User: The target is a plasmid stabilization system protein from Planctomycetaceae.

Target sequence: MKHFVNLLPDAERELTEIWLAADDRDAVTEAADRIEKALAHDPASFGESRGDGSRISFAPPLAVRFSVMVDDRRVDLGHFWQIADRSR

Starting nanobody, numbered sequentially: QVQLVESGGGLVQAGGSLRLSCAASGIDFDDHSMAWYRQDPGKQRALVARILSSGTAFYDDSVKGRFTISRDNAKNTVHLQMNSLKPEDTAVYYCNAKEAGETPQYWGQGTQVTVSS

A model of the two together, with the target as the first chain:
């Protein structure tokens, strides 16, 4: 069952800033797309719980903090930040 | 066979608006990010705006606040609403489709936008 992925204002701003500043904009685009597809499909299996009801997941060069609103079939993306590519 | 067909270009006065459309076929549209690029004579294509399958959008600084990219996944279309047009927006605009990873990019034939003073 598919979830609606909702990009909250802080996350939208942060993702835009990361993308504009990136050396490889395609890598940022690909990571964001992978995150959003995974959260739309199965958000409960994606990322790790943080104890405040939010979850964190990584798709280099991005990390995301999000919350799952199960009753609404909605995922709220609260924050993005840039991380180093650990597969190097 | 993949096809991207642009429409909506034309001649418009400065300050005016145009709405570009791109109809996609032969791809799984829900799996592709869609974009508009522009090409000036003698230059490489430059990204204007990109929209992910989710609706998350990215804009070049030069068009932010004036252009809006949108998609209709049910109709396999992407649009570029171009407001407050300036003569420097004159270019050929191309529709682009890309899936995540090392998949090929697909391009439309281009549509001319000309903004007169």
């Amino acid at each position: 069952m598919k979830h609606f992925v909702n990009l909250l204002p802080d996350a939208e701003r942060e993702l835009t800033e990361i993308w504009l500043a990136a050396d490889d904009r395609d890598a940022v685009t690909e990571a964001a797309d992978r995150i959003e597809k995974a959260l739309a499909h199965d958000p409960a299996s994606f990322g790790e719980s943080r104890g405040d009801g939010s979850r964190i997941s990584f798709a280099p060069p991005l990390a995301v903090r999000f919350s799952v609103m199960v009753d609404d079939r909605r995922v709220d993306l609260g924050h993005f930040w840039q991380i180093a590519d650990r597969s190097r | 066979q993949v096809q991207l067909v642009e429409s909506g270009g034309g001649l418009v006065q400065a300050g005016g608006s145009l709405r570009l459309s791109c109809a996609a076929s032969g791809i799984d549209f829900d799996d592709h990010s869609m974009a508009w690029y522009r090409q000036d004579p003698g230059k490489q294509r430059a990204l204007v705006a990109r929209i992910l399958s989710s609706g998350t959008a990215f804009y070049d600084d030069s068009v932010k606040g004036r252009f809006t990219i949108s998609r209709d996944n049910a109709k396999n279309t992407v649009h570029l609403q171009m407001n407050s047009l300036k003569p420097e927006d004159t270019a050929v605009y191309y529709c682009n489709a890309k899936e995540a990873g090392e998949t090929p990019q697909y391009w439309g034939q281009g549509t001319q936008v000309t903004v007169s003073s």

Reply: Every structure and binding effect discussed here is inferred by computation rather than observed.

User: Is the T56F design, mutated in CDR2, a weaker or stronger partner for the target?

Reply: Stronger, the predictions suggest. The binder's T56 packs on target L7 and hydrogen-bonds to E36. F56 gives up that bond but reaches across L7, E12, L15 and T16, so the gain probably comes from covering more nonpolar surface. Elsewhere, binder D28, D31 and S33 gain polar contacts with target K2, H41 and D33, respectively, while binder D31 loses its backbone bond to K37 and L47 leaves W19. This design becomes the current lead.

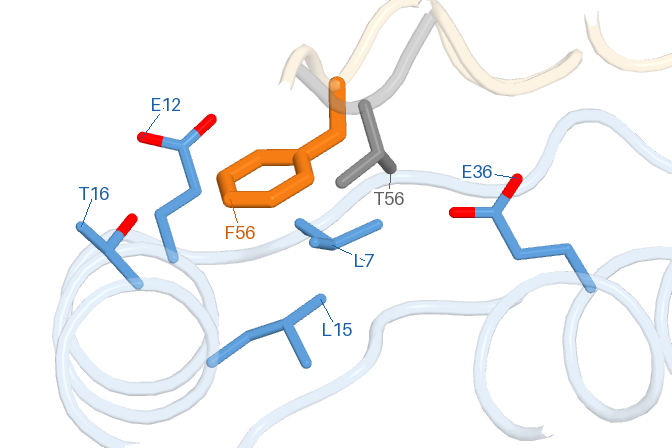
T56F beside target L7, E12, L15, T16 and E36, with the old side chain gray, the new one orange and target residues blue. Here and below, any dashes link polar atoms that lie close in one sampled model; the text follows the consensus of the predictions, so the two can differ.

User: Is D31N, in CDR1, an improvement or a regression over the current lead?

Reply: A large predicted regression. The binder's D31 forms a salt bridge with target K2 and a hydrogen bond to H41, whereas the mutant cannot be placed reliably. Asparagine is similar in size but neutral, which suggests that the negative charge matters here.

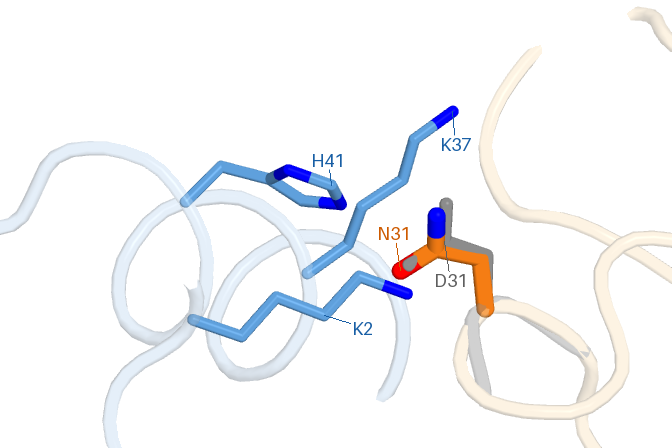
D31N laid onto the current lead's pose, with target K2, K37 and H41.

User: How would you classify the effect of S54N on affinity: enhancing, neutral or detrimental?

Reply: Strongly detrimental, as modelled. S54, in the binder's CDR2, rests against target V5 and hydrogen-bonds to E36 through both backbone and side chain. With asparagine, no dependable binding arrangement emerges. The larger amide may not fit where the small hydroxyl does.

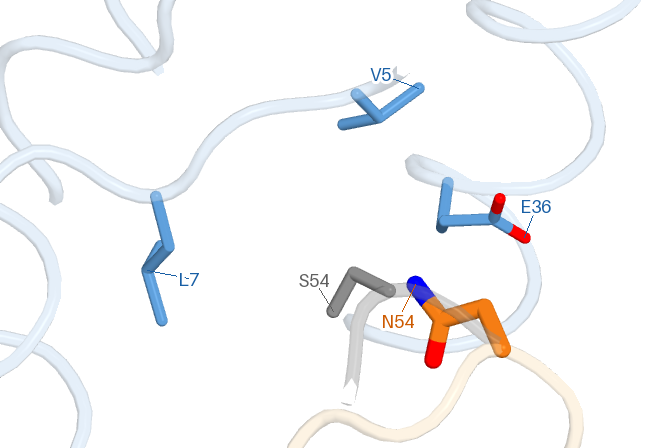
S54N with target V5, L7 and E36.

User: Which word fits binding with D30N and F58S together: stronger or weaker?

Reply: Weaker, by a wide computed margin, and the binder's position becomes uncertain. Its D30 only grazes target K2, but its F58, in CDR2, packs against L15, W19 and T29. Losing that ring is the likelier cause, although the paired mutations cannot be judged separately.

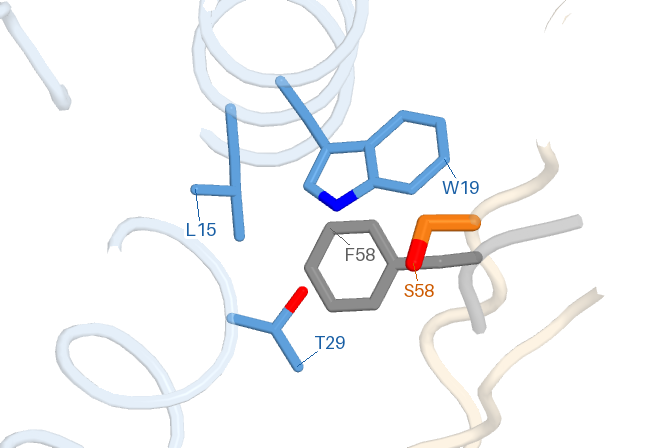
F58S with target L15, W19 and T29.

User: Do D28Q, S33P and A100M make a weaker or stronger partner?

Reply: Much weaker, it appears, with no trustworthy model of the complex. In the current lead, binder D28 pairs with target K2, and binder S33 hydrogen-bonds to target D33. A100, in CDR3, nestles against target D33, R34 and K37, bonding to K37 through its backbone. The mutations remove a charge, remove a hydroxyl and add bulk, and any of these could be responsible.

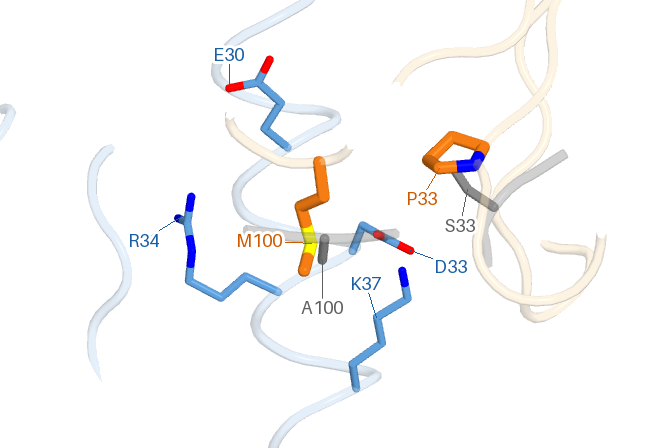
A100M and S33P with target E30, D33, R34 and K37.

User: Does L52Q, in CDR2, improve on the current lead or set it back?

Reply: It is a predicted improvement. The binder's L52 lies against target A32, D33 and E36, a largely acidic patch. Q52 still packs on E36 and now hydrogen-bonds to D33, so an amide seems to suit these neighbors better than a hydrocarbon. The A32 contact and binder D28's salt bridge with K2 are lost, but this design takes over as the current lead.

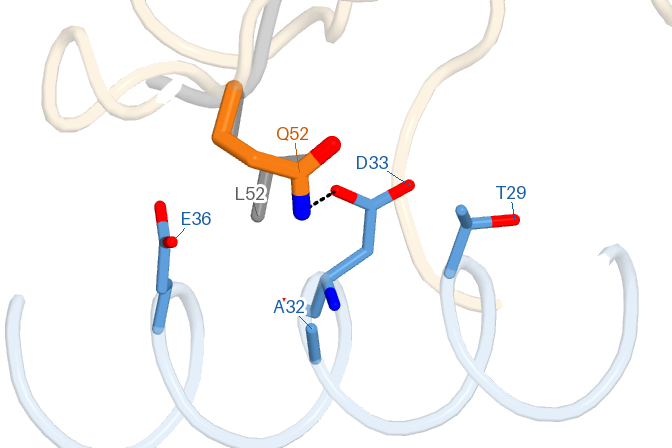
L52Q with target T29, A32, D33 and E36.

User: Is the combination of S54D and F58S enhancing, neutral or detrimental?

Reply: Severely detrimental in the predictions, which settle on no clear pose. S54D puts a negative charge where the binder's serine bonds to target E36, inviting repulsion. F58S again removes the ring that covers target L15, W19 and T29. Either could be enough.

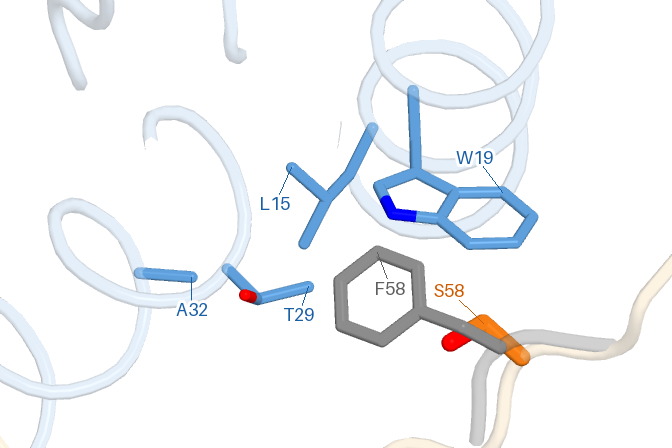
F58S laid onto the current lead's pose, with target L15, W19, T29 and A32.

User: Stronger or weaker for D31Y with S54R?

Reply: Far weaker is the expectation, and the docking is unresolved. Tyrosine cannot reproduce binder D31's salt bridge with target K2. Arginine might seem a good match for target E36, but it is much longer than the serine tucked against V5 and E36. Both concerns fit the earlier designs, though this one isolates neither.

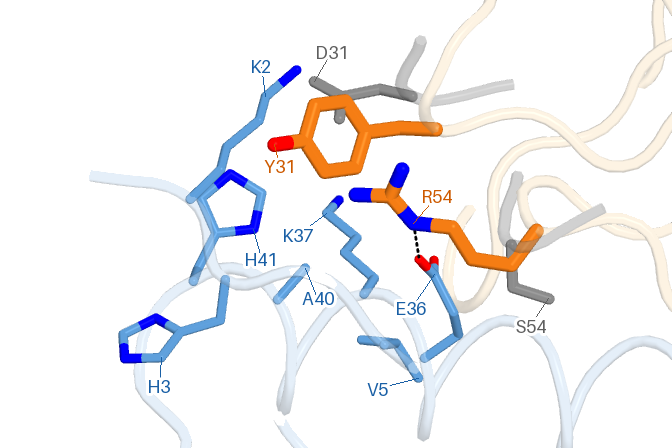
S54R and D31Y with target K2, H3, V5, E36, K37, A40 and H41.

User: Is a design with S53P, T103S and Q105G a weaker or stronger partner?

Reply: Stronger, according to the model, though the contacts do not explain why. The binder's S53 hydrogen-bonds to target E36, which P53 merely brushes. Positions 103 and 105, in CDR3, have no lasting contact with the target before or after. Proline might stiffen CDR2 helpfully, but no single mutation can take the credit. All three carry forward into the current lead.

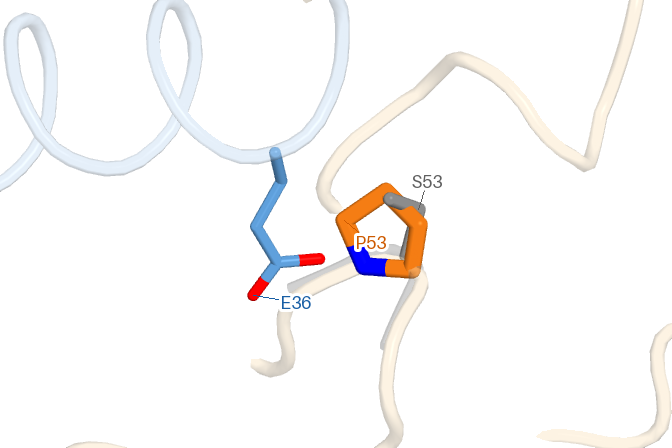
S53P with target E36.

User: Is going back with Q52L an improvement or a regression?

Reply: A computed regression. Leucine at binder position 52 keeps the packing on target E36 but loses the hydrogen bond to D33, and binder F58 also slips off target T29. The comparison favors glutamine in both directions, supporting the idea that this spot prefers a hydrogen-bond donor. Q52 stays.

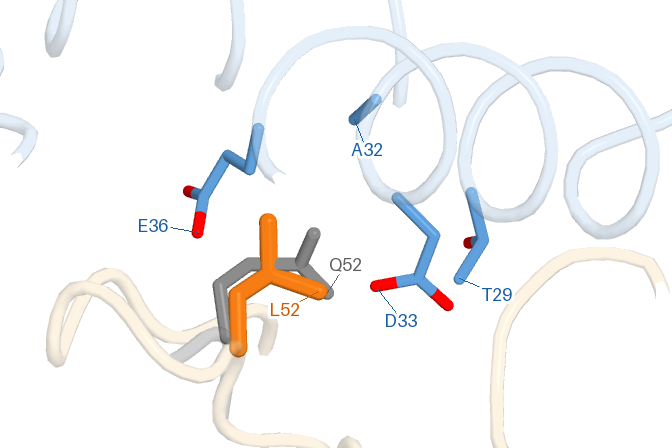
Q52L with target T29, A32, D33 and E36.

User: How does S33L, in CDR1, classify for affinity?

Reply: Highly detrimental, by prediction. The binder's S33 hydrogen-bonds to the target's D33, and with leucine the model finds no convincing fit. A bulky nonpolar group probably crowds the carboxylate while offering it no bond.

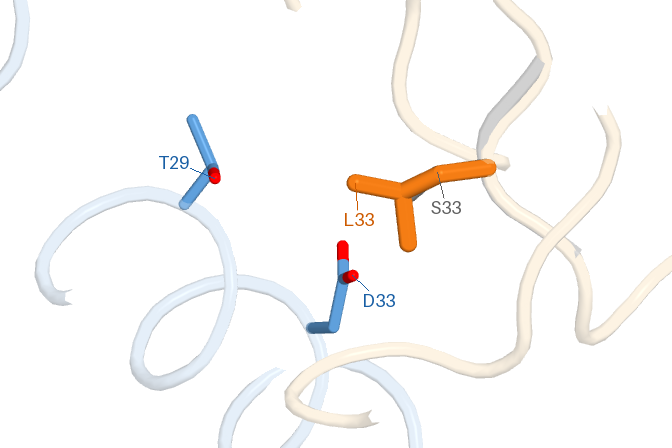
S33L laid onto the current lead's pose, with target T29 and D33.

User: What is the word for F58M's binding: stronger or weaker?

Reply: Weaker, and the predicted drop is large. The binder's M58 still packs on target W19 and T29, but lacks F58's contact with L15. Being hydrophobic is apparently not enough here, and a broad, rigid ring may fill the space better than a flexible chain.

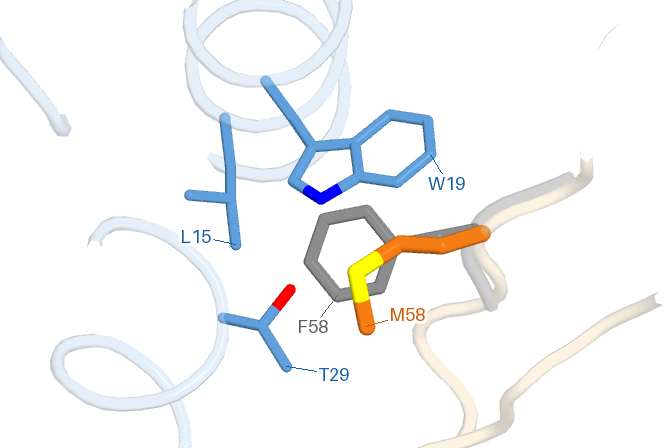
F58M with target L15, W19 and T29.

User: Do F56I and G101D give the target a weaker or stronger partner?

Reply: A much weaker one, it seems, with no reliable placement. Isoleucine is shorter than binder F56 and may not span target L7, E12, L15 and T16. Binder G101, in CDR3, makes a backbone hydrogen bond to target E30, so aspartate there would bring like charges together. The blame cannot be divided between them.

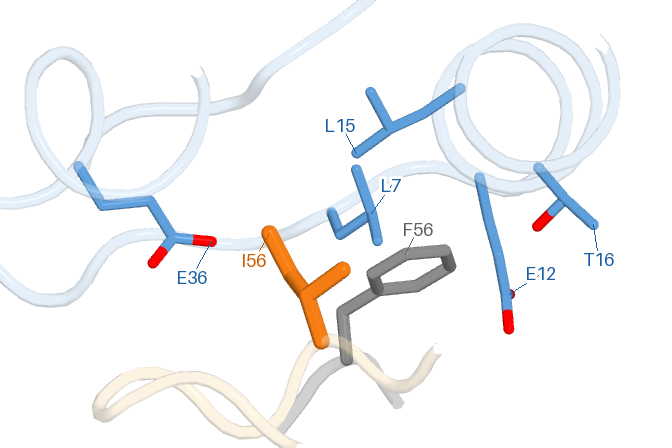
F56I with target L7, E12, L15, T16 and E36.

User: Are S33G, R50E and Y59D together an improvement or a regression?

Reply: A steep regression in the modelling, which leaves the pose in doubt. Glycine removes the binder hydroxyl that bonds to target D33. In CDR2, R50 packs on target T29 and Y59 lightly touches W19, and both become acidic. E50 might be repelled by nearby target D33, but that is only one possible cause.

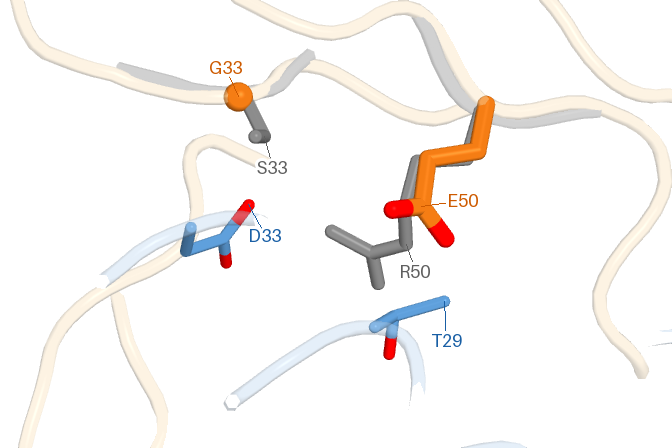
R50E and S33G laid onto the current lead's pose, with target T29 and D33.

User: Would you call R50Q with Y59V enhancing, neutral or detrimental?

Reply: Enhancing, as computed. The binder's Q50 keeps arginine's packing on target T29 and adds a hydrogen bond to D33. V59 only skims target W19 and L20, much as tyrosine skimmed W19. Elsewhere, binder F58 gains packing on target A32, D61 a salt bridge with R25, and A100 a backbone bond to K37, while binder K98 loses its salt bridge with E30. The new bond to D33 may help, but neither mutation is tested alone. Both join the current lead.

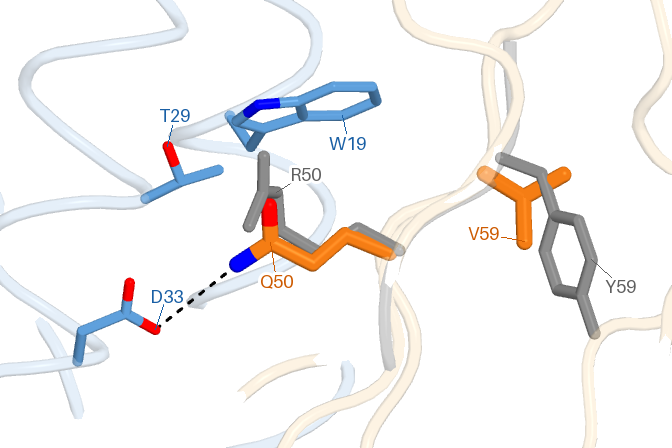
R50Q and Y59V with target W19, T29 and D33.

User: Pick a word for F56I with F58Y: stronger or weaker?

Reply: Weaker, with a large predicted loss and no credible pose. F56I again removes the binder's ring from target L7, E12, L15 and T16. F58Y keeps a ring but adds a hydroxyl where phenylalanine packs on target L15, W19, T29 and A32, a mostly nonpolar setting. Since F56I also appears in an earlier poor design, this does not show that tyrosine alone is harmful.

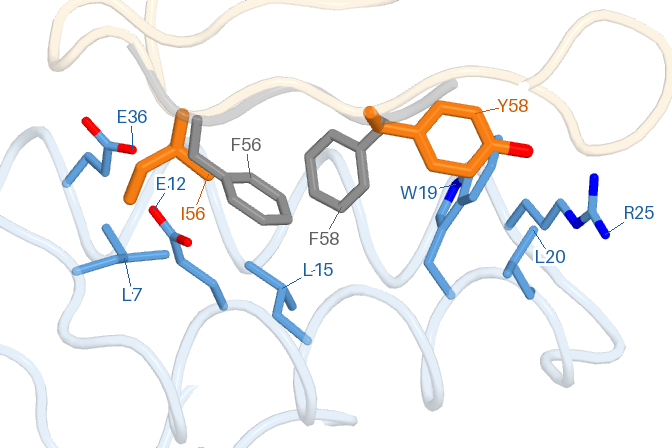
F58Y and F56I laid onto the current lead's pose, with target L7, E12, L15, W19, L20, R25 and E36.

User: Which design comes out best overall?

Reply: The one carrying R50Q, L52Q, S53P, T56F, Y59V, T103S and Q105G. It is predicted to bind far better than the starting nanobody, and its interface is modelled with confidence.

Its sequence is: QVQLVESGGGLVQAGGSLRLSCAASGIDFDDHSMAWYRQDPGKQRALVAQIQPSGFAFVDDSVKGRFTISRDNAKNTVHLQMNSLKPEDTAVYYCNAKEAGESPGYWGQGTQVTVSS

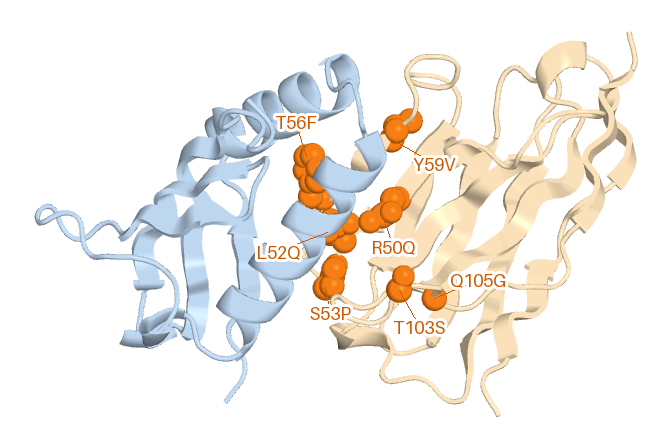
The final complex, with the target pale blue, the binder pale orange and side chains that differ from the start as orange spheres.

User: What does this target want from a binder?

Reply: The predictions favor aromatic packing beside a set of compact polar contacts, much of it from CDR2. Phenylalanine at binder position 56 covers target L7, E12, L15 and T16, and phenylalanine at 58 covers L15, W19, T29 and A32, with framework L47 also resting on W19.

The target's acidic D33 and E36 appear to prefer neutral hydrogen-bond donors. Binder S33, Q50 and Q52 bond to D33, while the small S54 bonds to E36. The target's basic residues take acidic partners: binder D31 pairs with K2, D60 and D61 with R25, and E99 with K37, where A100 also packs. Of these acids, only D31 is tested by mutation.

On single-mutation evidence, the predictions argue against neutralizing binder D31, enlarging S54, placing leucine at 33 or 52, and trading the ring at 58 for methionine. More tentatively, because the evidence comes from combined mutations, they also disfavor shrinking F56, adding bulk at 100, and putting acids at binder positions 50, 54 or 101, near the target's own carboxylates.